# Reshaping a nanobody against a DUF4174 protein

The target was a DUF4174 domain-containing protein from Paracoccaceae, and the binder was a nanobody. All structures and binding effects described here were computed, not measured in a laboratory.

Target sequence: MLRATLIALIAATALPATAQEVLDEYLWQARPIVLFANSPNDPRLVQQLDMLTQAERDLEERDVVIIVDTDDESDLRTEFRPQDFQFLLIGKDGQVQYRRPDPVPVRELVRVIDRMPLRRQEMGRN

Starting nanobody: QVQLVESGGGLVQAEGSLRLSCLVSGDTISLKPVGWYRQAPGKQREFVARIFSERITEYADSVRGRFTISKDNSKKTLYLQMGSLQPEDTAVYYCRLLNARSYWGQGTQVTVSS

A model of the two together, with the target as the first chain:
């Protein structure tokens, strides 16, 4: 009985990380793309990943990183509450800058990123 | 199925050098943060170095100037060049791939003798 009480107290103090804590590692370093899908086999997820991997250099130049989340209990899903397939682009400032329920062409992604104030500053520094 | 396999650990004398490698299978390391952590006996796992791209790297203060992180996307391999090794660098070194969750290797032992 006493041992069970101590175990319960220890478990109550070990809380899982929030979505903010997961994303903080990227803050001011990178522009995460979060791809939500209910299955790793979702055709929209597969299509989106094919598009992104074919544009590796363009995305790397823009400090893009890809997060694939097919875990229906993840902290990111609790925060963003995707219903099905979802594309999110998060800026270096940690703000959601672009969100769509369908695959996004790379050309559109590049245009969105290149209009961001920090990205324009990065390009102007030559 | 994502797997990470470290190699290159071993016994080295103080002031020596070692190069660690981490082979990633089941995923690409392009467009994904990859890094090194270490854990000495009785201590918490601590950050060593992380690479987002050739332009963006981060180091713990304790290793800055002595360690160099790099990666080869085509070989799916992460590297850690360790120089000026000291006994306090003795630890198990783990590579990490960050996605919606972290993927970890099993670790490679580095032992620095005085």
């Amino acid at each position: 009985m006493l041992r069970a009480t101590l175990i319960a107290l220890i478990a109550a103090t070990a809380l899982p990380a929030t979505a903010q804590e997961v994303l903080d590692e990227y803050l001011w370093q990178a522009r995460p793309i979060v791809l939500f899908a209910n299955s790793p086999n979702d055709p929209r997820l597969v299509q989106q990943l094919d598009m992104l991997t074919q544009a590796e250099r363009d995305l790397e130049e823009r400090d893009v990183v890809i997060i694939v989340d097919t875990d229906d209990e993840s902290d990111l899903r609790t925060e963003f509450r995707p219903q099905d397939f979802q594309f999110l682009l998060i800026g270096k400032d940690g703000q959601v800058q672009y969100r769509r329920p369908d695959p996004v062409p790379v050309r559109e992604l590049v245009r969105v990123i290149d209009r961001m104030p920090l990205r324009r500053q990065e390009m102007g520094r030559n | 199925q994502v797997q990470l396999v470290e190699s290159g650990g071993g016994l080295v004398q103080a002031e020596g050098s070692l190069r660690l490698s981490c082979l990633v299978s089941g995923d690409t390391i392009s467009l994904k943060p990859v890094g090194w952590y270490r854990q000495a006996p009785g201590k918490q796992r601590e950050f060593v170095a992380r690479i987002f791209s050739e332009r963006i790297t981060e180091y713990a203060d304790s290793v800055r100037g002595r360690f160099t992180i790099s990666k080869d996307n085509s070989k799916k391999t992460l590297y850690l060049q360790m120089g000026s090794l000291q006994p306090e660098d003795t630890a198990v070194y783990y590579c990490r791939l960050l996605n919606a969750r972290s993927y970890w290797g099993q670790g490679t032992q580095v032992t620095v003798s005085s």

Residues are numbered sequentially along each chain, not by an antibody scheme.

The starting design sat on an acidic surface with hydrophobic patches. In CDR1, Leu31 lay among target Glu56, Leu59, Glu60 and Ile66, sharing a backbone hydrogen bond with Ile66. Binder Pro33, Phe52 and Leu98 gathered around target Tyr26. Arg50 in CDR2 and Arg96 in CDR3 formed salt bridges with target Glu25, while Arg55 paired with target Asp63.

Each variant was compared with the incumbent, the best design so far. All mutations were in the nanobody.

## 1. Thr28 to Ser, Thr57 to Ile

Neither Thr28 in CDR1 nor Thr57 in CDR2 touched the target steadily. Predicted binding moved upward, and both mutations were carried forward. The new residues made no steady contact either, so the interface offered no explanation.

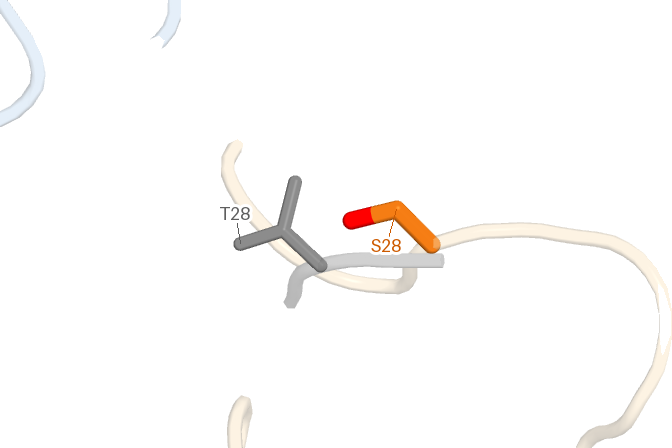
Thr28 to Ser, with the old side chain gray and the new one orange; target residues, blue in these close-ups, are too distant to appear. Here and below, any dashes link polar atoms that lie close in one sampled model; the text follows the consensus of the predictions, so the two can differ.

## 2. Leu31 to Thr, Phe52 to Gln, Leu98 to Thr

Leu31 rested in its patch by target Ile66, and Phe52 and Leu98 both touched target Tyr26. The modeling suggested that these mutations greatly loosened binding. No reliable pose emerged, perhaps because three hydrophobic contacts turned polar at once.

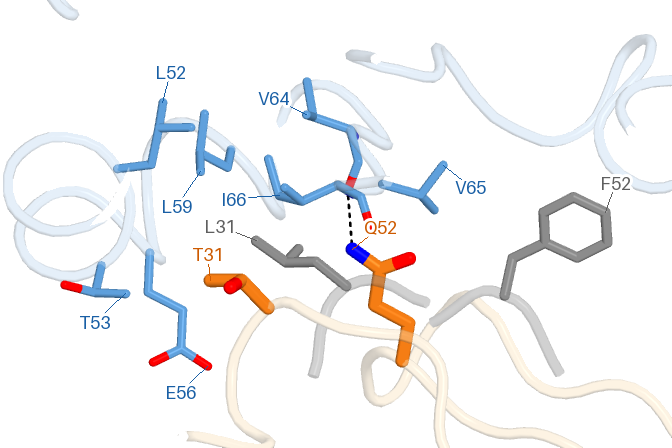
Leu31 to Thr and Phe52 to Gln, with target Glu56, Leu59, Val65 and Ile66.

## 3. Arg50 to Asp, Arg55 to Lys

Arg50 paired with target Glu25; Arg55 paired with target Asp63 and hydrogen-bonded to the Glu60 backbone. With these changes, the nanobody was predicted to be a far looser partner. It could not be placed with confidence. Lysine kept its positive charge, but aspartate probably turned attraction to Glu25 into repulsion.

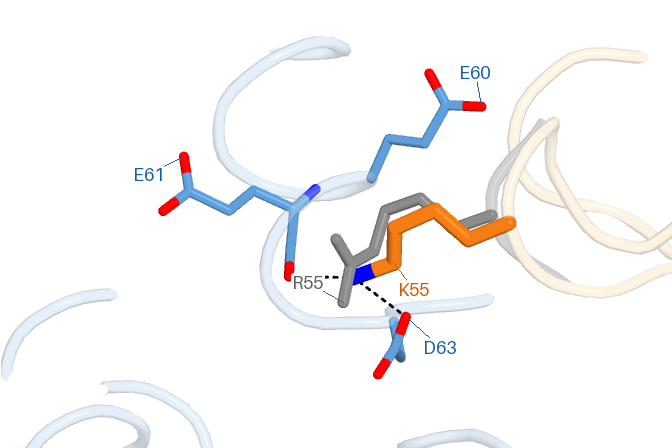
Arg55 to Lys, with target Glu60, Glu61 and Asp63.

## 4. Phe52 to Ile, Ser53 to Asn

In CDR2, Phe52 lay against target Tyr26 and Ala30, and Ser53 against target Glu60. Predicted affinity stood about level with the incumbent's, and the incumbent stayed. Ile52 only grazed the target and Leu31 lost target Glu56, while Asn53 kept Glu60 and added a hydrogen bond to Asp63. Gains and losses may have canceled.

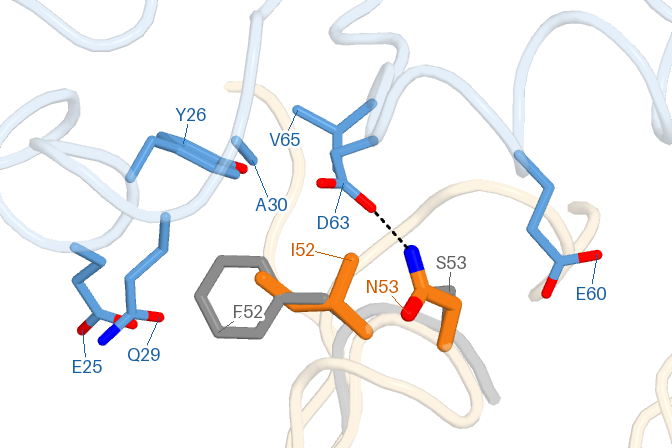
Phe52 to Ile and Ser53 to Asn, with target Tyr26, Ala30, Glu60 and Asp63.

## 5. Ile29 to Leu, Phe52 to Val, Asn99 to Thr

Ile29 had no steady contact, Phe52 touched target Tyr26 and Ala30, and Asn99 hydrogen-bonded to the backbone of target Val68. The mutations were expected to weaken binding. The pose shifted, with Val52 meeting target Val65 and Thr99 merely brushing Val68. Losing that hydrogen bond and Arg96's salt bridge to target Glu25 plausibly contributed.

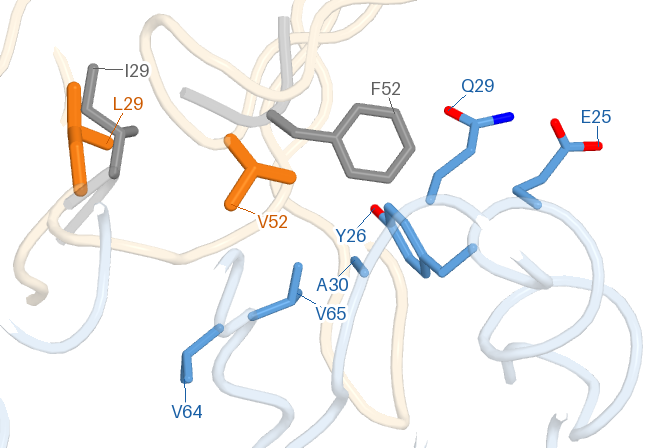
Phe52 to Val and Ile29 to Leu, with target Tyr26, Ala30 and Val65.

## 6. Leu31 to Pro, Ile56 to Pro, Ala100 to Leu

Leu31 paired its backbone with target Ile66, Ile56 touched target Gln29 and Asp63, and Ala100 met target Asp69. Computed binding went sharply downward, with no dependable pose. Proline has no amide hydrogen and restricts the backbone, so it may have disturbed the Ile66 pairing or bent either loop.

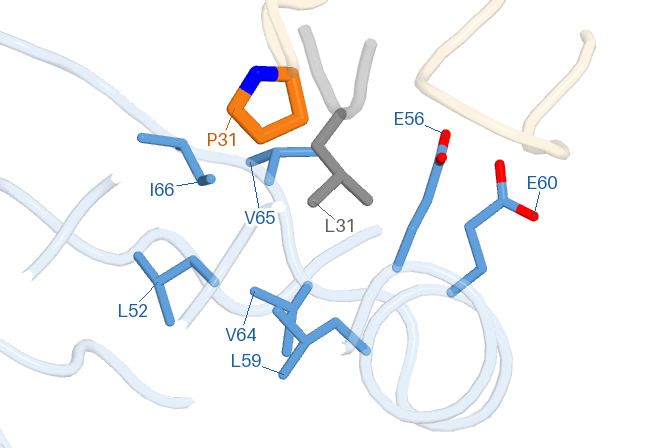
Leu31 to Pro, laid onto the incumbent's pose, with target Leu59 and Ile66.

## 7. Leu31 to Tyr, Phe52 to Ala, Arg101 to Lys

Leu31 sat by target Leu59 and Ile66, Phe52 covered target Tyr26 and Ala30, and Arg101 grazed target Asp71. The model suggested much looser binding and settled on no convincing pose. Adding bulk at 31 while removing it at 52 may have spoiled the fit, though no single mutation could be blamed.

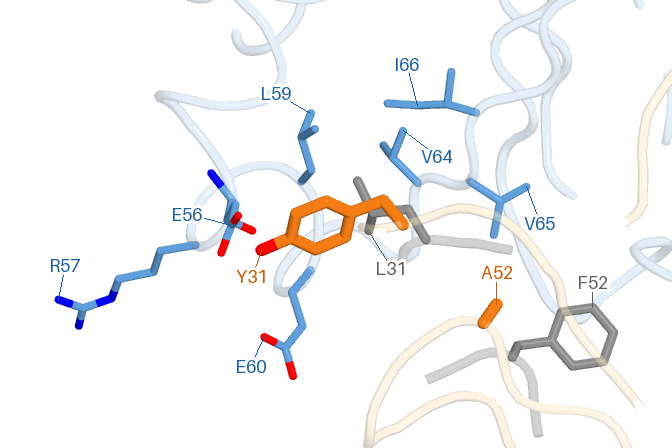
Leu31 to Tyr and Phe52 to Ala, with target Glu56, Leu59, Val65 and Ile66.

## 8. Ser30 to Gly, Arg50 to Asn, Phe52 to Tyr

Ser30 hydrogen-bonded to target Glu56, Arg50 paired with target Glu25, and Phe52 leaned on target Tyr26. The resulting nanobody was predicted to be a much weaker partner, and its placement was uncertain. Glycine has no hydroxyl and asparagine no charge, so two polar anchors were probably lost together.

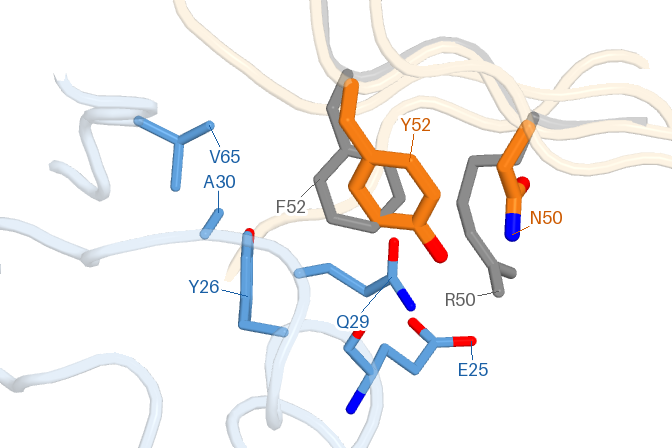
Phe52 to Tyr and Arg50 to Asn, laid onto the incumbent's pose, with target Glu25 and Tyr26.

## 9. Phe52 to Leu, Ile56 to Tyr, Arg101 to Lys

Phe52 touched target Tyr26 and Ala30, Ile56 touched target Gln29 and Asp63, and Arg101 skimmed target Asp71. Modeled affinity fell below the incumbent's. Leu52 met target Val65, Tyr56 hydrogen-bonded to Gln29, and Lys101 had no steady partner. The new contacts apparently did not repay the lost packing.

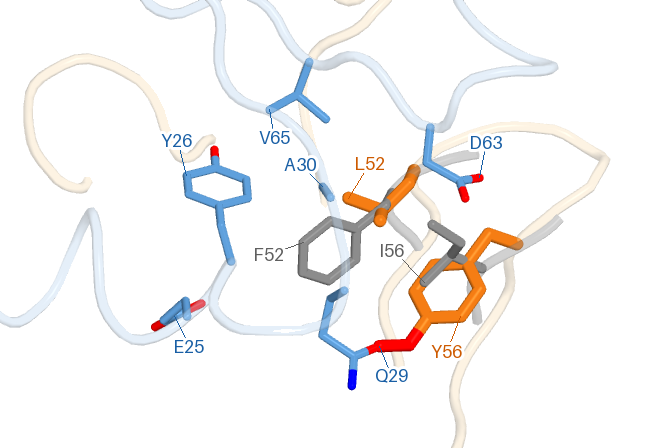
Phe52 to Leu and Ile56 to Tyr, with target Tyr26, Gln29, Asp63 and Val65.

## 10. Pro33 to Tyr, Arg55 to Lys, Leu98 to Ile

Pro33 rested on target Tyr26 and Val65, Leu98 on target Glu25 and Tyr26, and Arg55 paired with target Asp63. Binding was expected to weaken greatly, and no trustworthy pose was found. A large ring at 33 beside a β-branched residue at 98 may have fitted poorly around Tyr26.

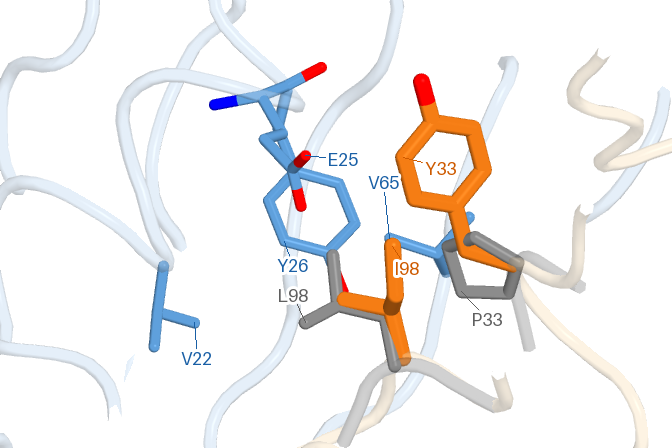
Pro33 to Tyr and Leu98 to Ile, laid onto the incumbent's pose, with target Glu25, Tyr26 and Val65.

## 11. Pro33 to Leu, Phe52 to Ala, Leu98 to Asn

All three original residues touched target Tyr26; Pro33 also met target Val65, Phe52 met Ala30, and Leu98 met Glu25. Predicted binding moved strongly upward, and this variant became the incumbent, keeping Ser28 and Ile57.

Leu33 packed against target Glu25 and Tyr26, Asn98 hydrogen-bonded to Glu25, and Ala52 just brushed Val65. Binder Leu31 also reached target Leu52, and Ile56 traded target Gln29 for Ala30. Removing the phenyl ring may have made room for leucine, while asparagine gave the carboxylate a polar partner. Ala52 had also appeared in variant 7, so the credit belongs to the combination.

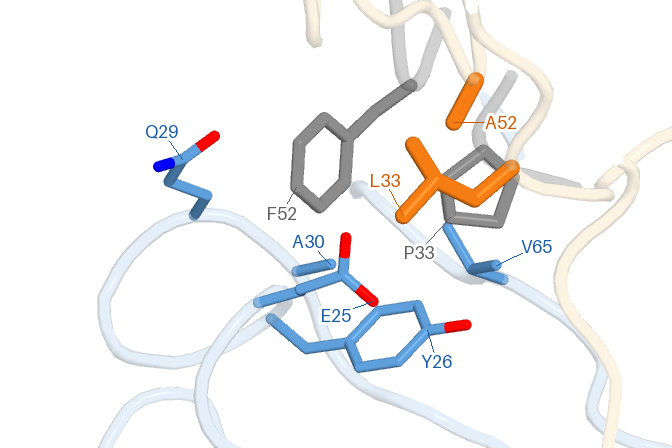
Phe52 to Ala and Pro33 to Leu, with target Glu25, Tyr26, Ala30 and Val65.

## 12. Leu31 to Tyr, Asn98 to Ser

Leu31 now touched target Leu52, Glu56, Leu59, Glu60 and Ile66, while Asn98 bonded to target Glu25. The modeled complex suggested looser binding. Ser98 preserved its hydrogen bond and Tyr31 the backbone pairing, but the ring missed Leu52 and Glu60. Binder Ser30 also lost its bond to Glu56, and binder Glu54 approached the like-charged Glu60. Tyrosine probably fitted the patch less well.

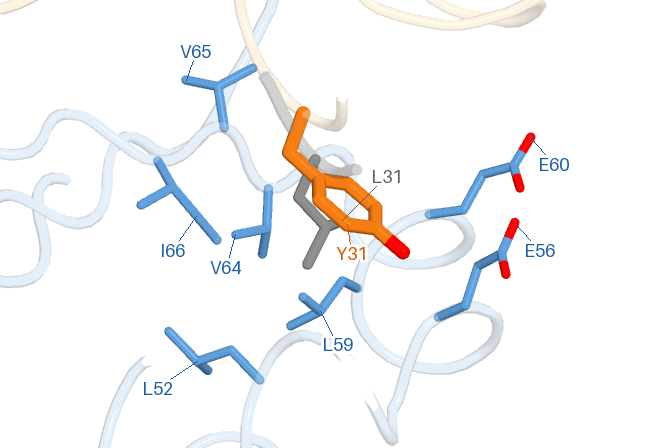
Leu31 to Tyr, with target Leu52, Glu56, Leu59, Glu60 and Ile66.

## 13. Leu33 to Ala, Arg101 to Tyr

Leu33 pressed against target Glu25 and Tyr26, while Arg101 hardly reached target Asp71. This pair was predicted to make a far looser partner. Ala33 only grazed target Tyr26 and Val65, Tyr101 met target Thr70, and the pose shifted, costing Arg96 its salt bridge. With alanine at both 33 and 52, little bulk probably remained to hold Tyr26.

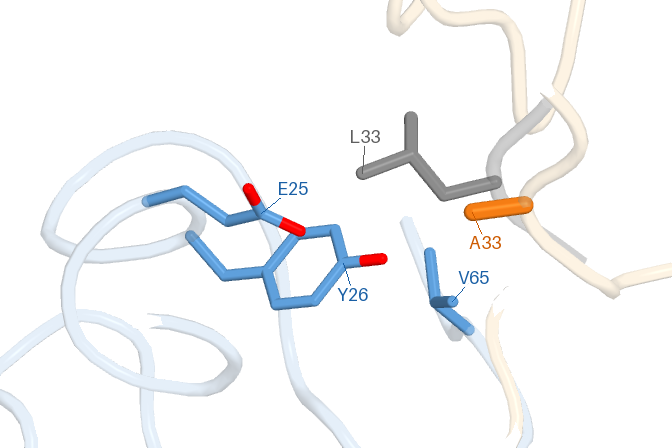
Leu33 to Ala, with target Glu25, Tyr26 and Val65.

## 14. Leu33 to Tyr, Ser53 to Gln, Asn98 to Asp

Leu33 touched target Glu25 and Tyr26, Ser53 touched target Glu60, and Asn98 bonded to Glu25. Computed affinity stood far below the incumbent's. Tyr33 packed against target Tyr26 and Val65, and Gln53 bonded to the Glu60 backbone. Asp98, however, replaced a hydrogen bond with a negative charge beside Glu25, a likely source of repulsion.

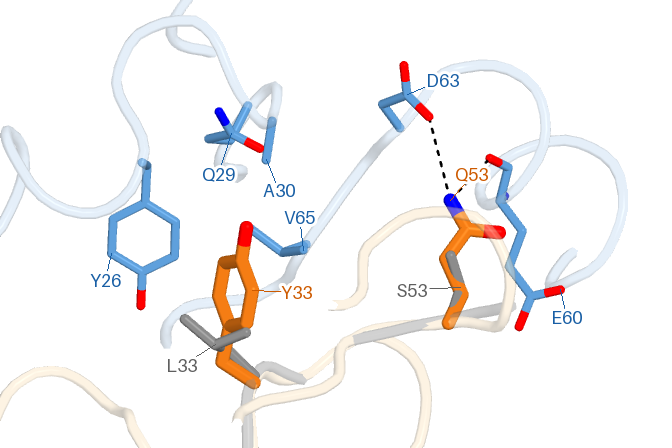
Leu33 to Tyr and Ser53 to Gln, with the old binder laid onto the new pose, near target Tyr26, Glu60 and Val65.

## 15. Leu31 to Asp, Asn99 to Tyr

Leu31 occupied the patch around target Leu59 and Ile66, and Asn99 bonded to the backbone of target Val68. Binding was expected to weaken severely, and the pose was unresolved. Aspartate would put a negative charge among hydrophobic residues and two glutamates, while tyrosine probably could not reproduce asparagine's short reach to the backbone.

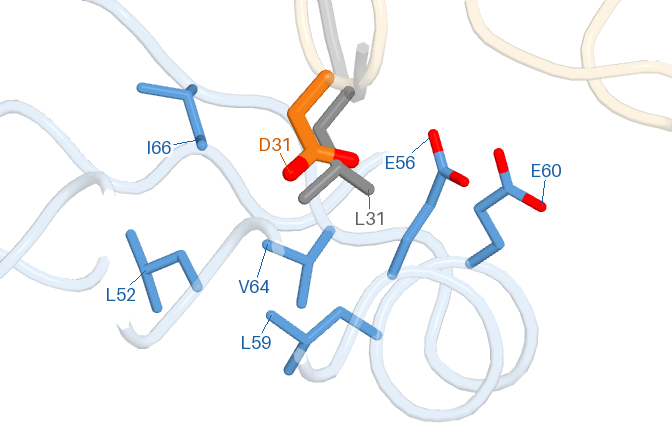
Leu31 to Asp, laid onto the incumbent's pose, with target Glu56, Leu59, Glu60 and Ile66.

## 16. Ser30 to Asn, Arg96 to Gly, Arg101 to Lys

Ser30 bonded to target Glu56, Arg96 paired with target Glu25, and Arg101 brushed target Asp71. Predicted binding went steeply downward, without a credible pose. Glycine at 96 was a plausible cause, since it removes a salt bridge and could loosen the base of CDR3.

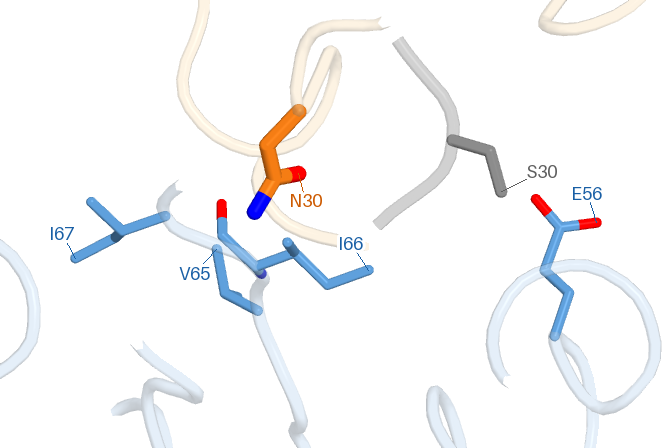
Ser30 to Asn, laid onto the incumbent's pose, with target Glu56 and Ile66.

## 17. Arg50 to Ser, Arg55 to Lys, Ile56 to Val

Arg50 and Arg55 formed salt bridges with target Glu25 and Asp63 respectively, and Ile56 touched target Ala30 and Asp63. The model suggested much looser binding. Val56 kept its contacts, and Lys55 kept its bridge, though close to the positive target Arg119. Ser50 had no steady contact, pointing to the lost Glu25 bridge as a likely cost.

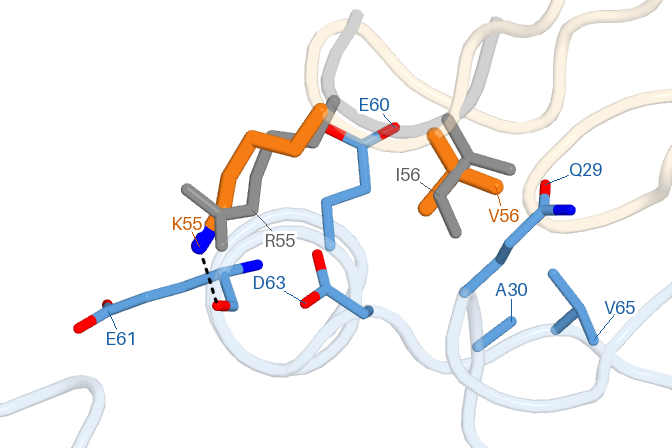
Ile56 to Val and Arg55 to Lys, with target Ala30, Glu61 and Asp63.

## 18. Ser30 to Tyr, Ser53 to Thr, Asn99 to Ala

Ser30 bonded to target Glu56, Ser53 touched target Glu60, and Asn99 bonded to the backbone of target Val68. These changes were predicted to yield a looser partner. Tyr30 bonded to the backbone of target Leu52 and packed against target Thr53, Glu56 and Ile66, but Thr53 and Ala99 of the binder made only glancing contact. Hydrogen bonds from positions 30, 73 and 99 to Glu56 and Val68 disappeared, probably outweighing the gains.

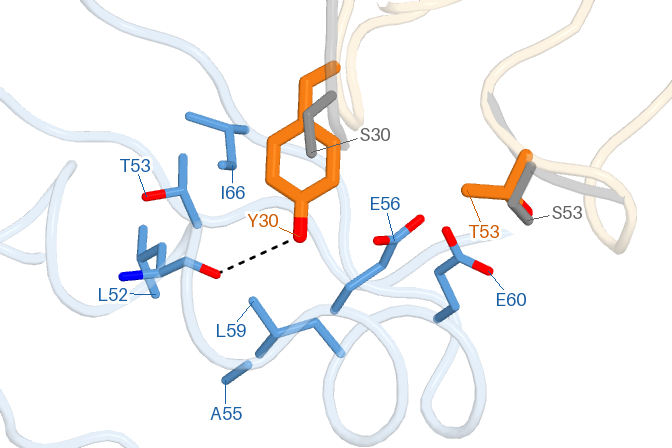
Ser30 to Tyr and Ser53 to Thr, with target Leu52, Glu56, Glu60 and Ile66.

## 19. Ser53 to Gly, Arg96 to Tyr

Ser53 lay against target Glu60, and Arg96 paired with target Glu25. Predicted affinity dropped far below the incumbent's. Both new residues only skimmed the target, and binder Glu54 moved against Glu60, gaining a backbone hydrogen bond but bringing like charges together. That repulsion and the missing salt bridge probably both contributed.

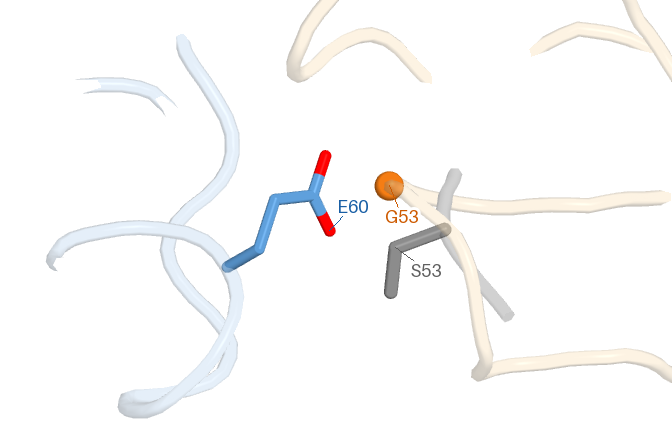
Ser53 to Gly, with target Glu60.

## What this target wants

The best design was variant 11, carrying Ser28, Leu33, Ala52, Ile57 and Asn98. Its modeled interface was confident, and its predicted binding far exceeded that of the start.

Final nanobody: QVQLVESGGGLVQAEGSLRLSCLVSGDSISLKLVGWYRQAPGKQREFVARIASERIIEYADSVRGRFTISKDNSKKTLYLQMGSLQPEDTAVYYCRLNNARSYWGQGTQVTVSS

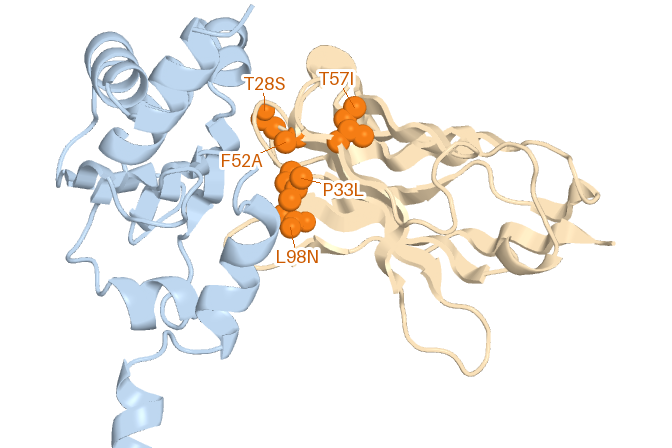
The final complex, with the target pale blue, the binder pale orange and side chains that differ from the start as orange spheres.

The predictions favored two leucines on the binder: Leu31 in the patch formed by target Leu52, Leu59 and Ile66, and Leu33 against target Tyr26, accompanied by a small Ala52. They also favored surrounding target Glu25 with positive Arg50 and Arg96 and a neutral hydrogen-bond donor, Asn98. Further along, the preferred design kept Arg55 on target Asp63, Ser30 and framework Asn73 on target Glu56, and Asn99 on the backbone of target Val68.

Because mutations always came in groups, these preferences remain inferences. The predictions argued against acidic residues at 31, 50 or 98, tyrosine at 31 or 33, proline at 31, shrinking Leu33 to alanine, and giving up either arginine that faces Glu25.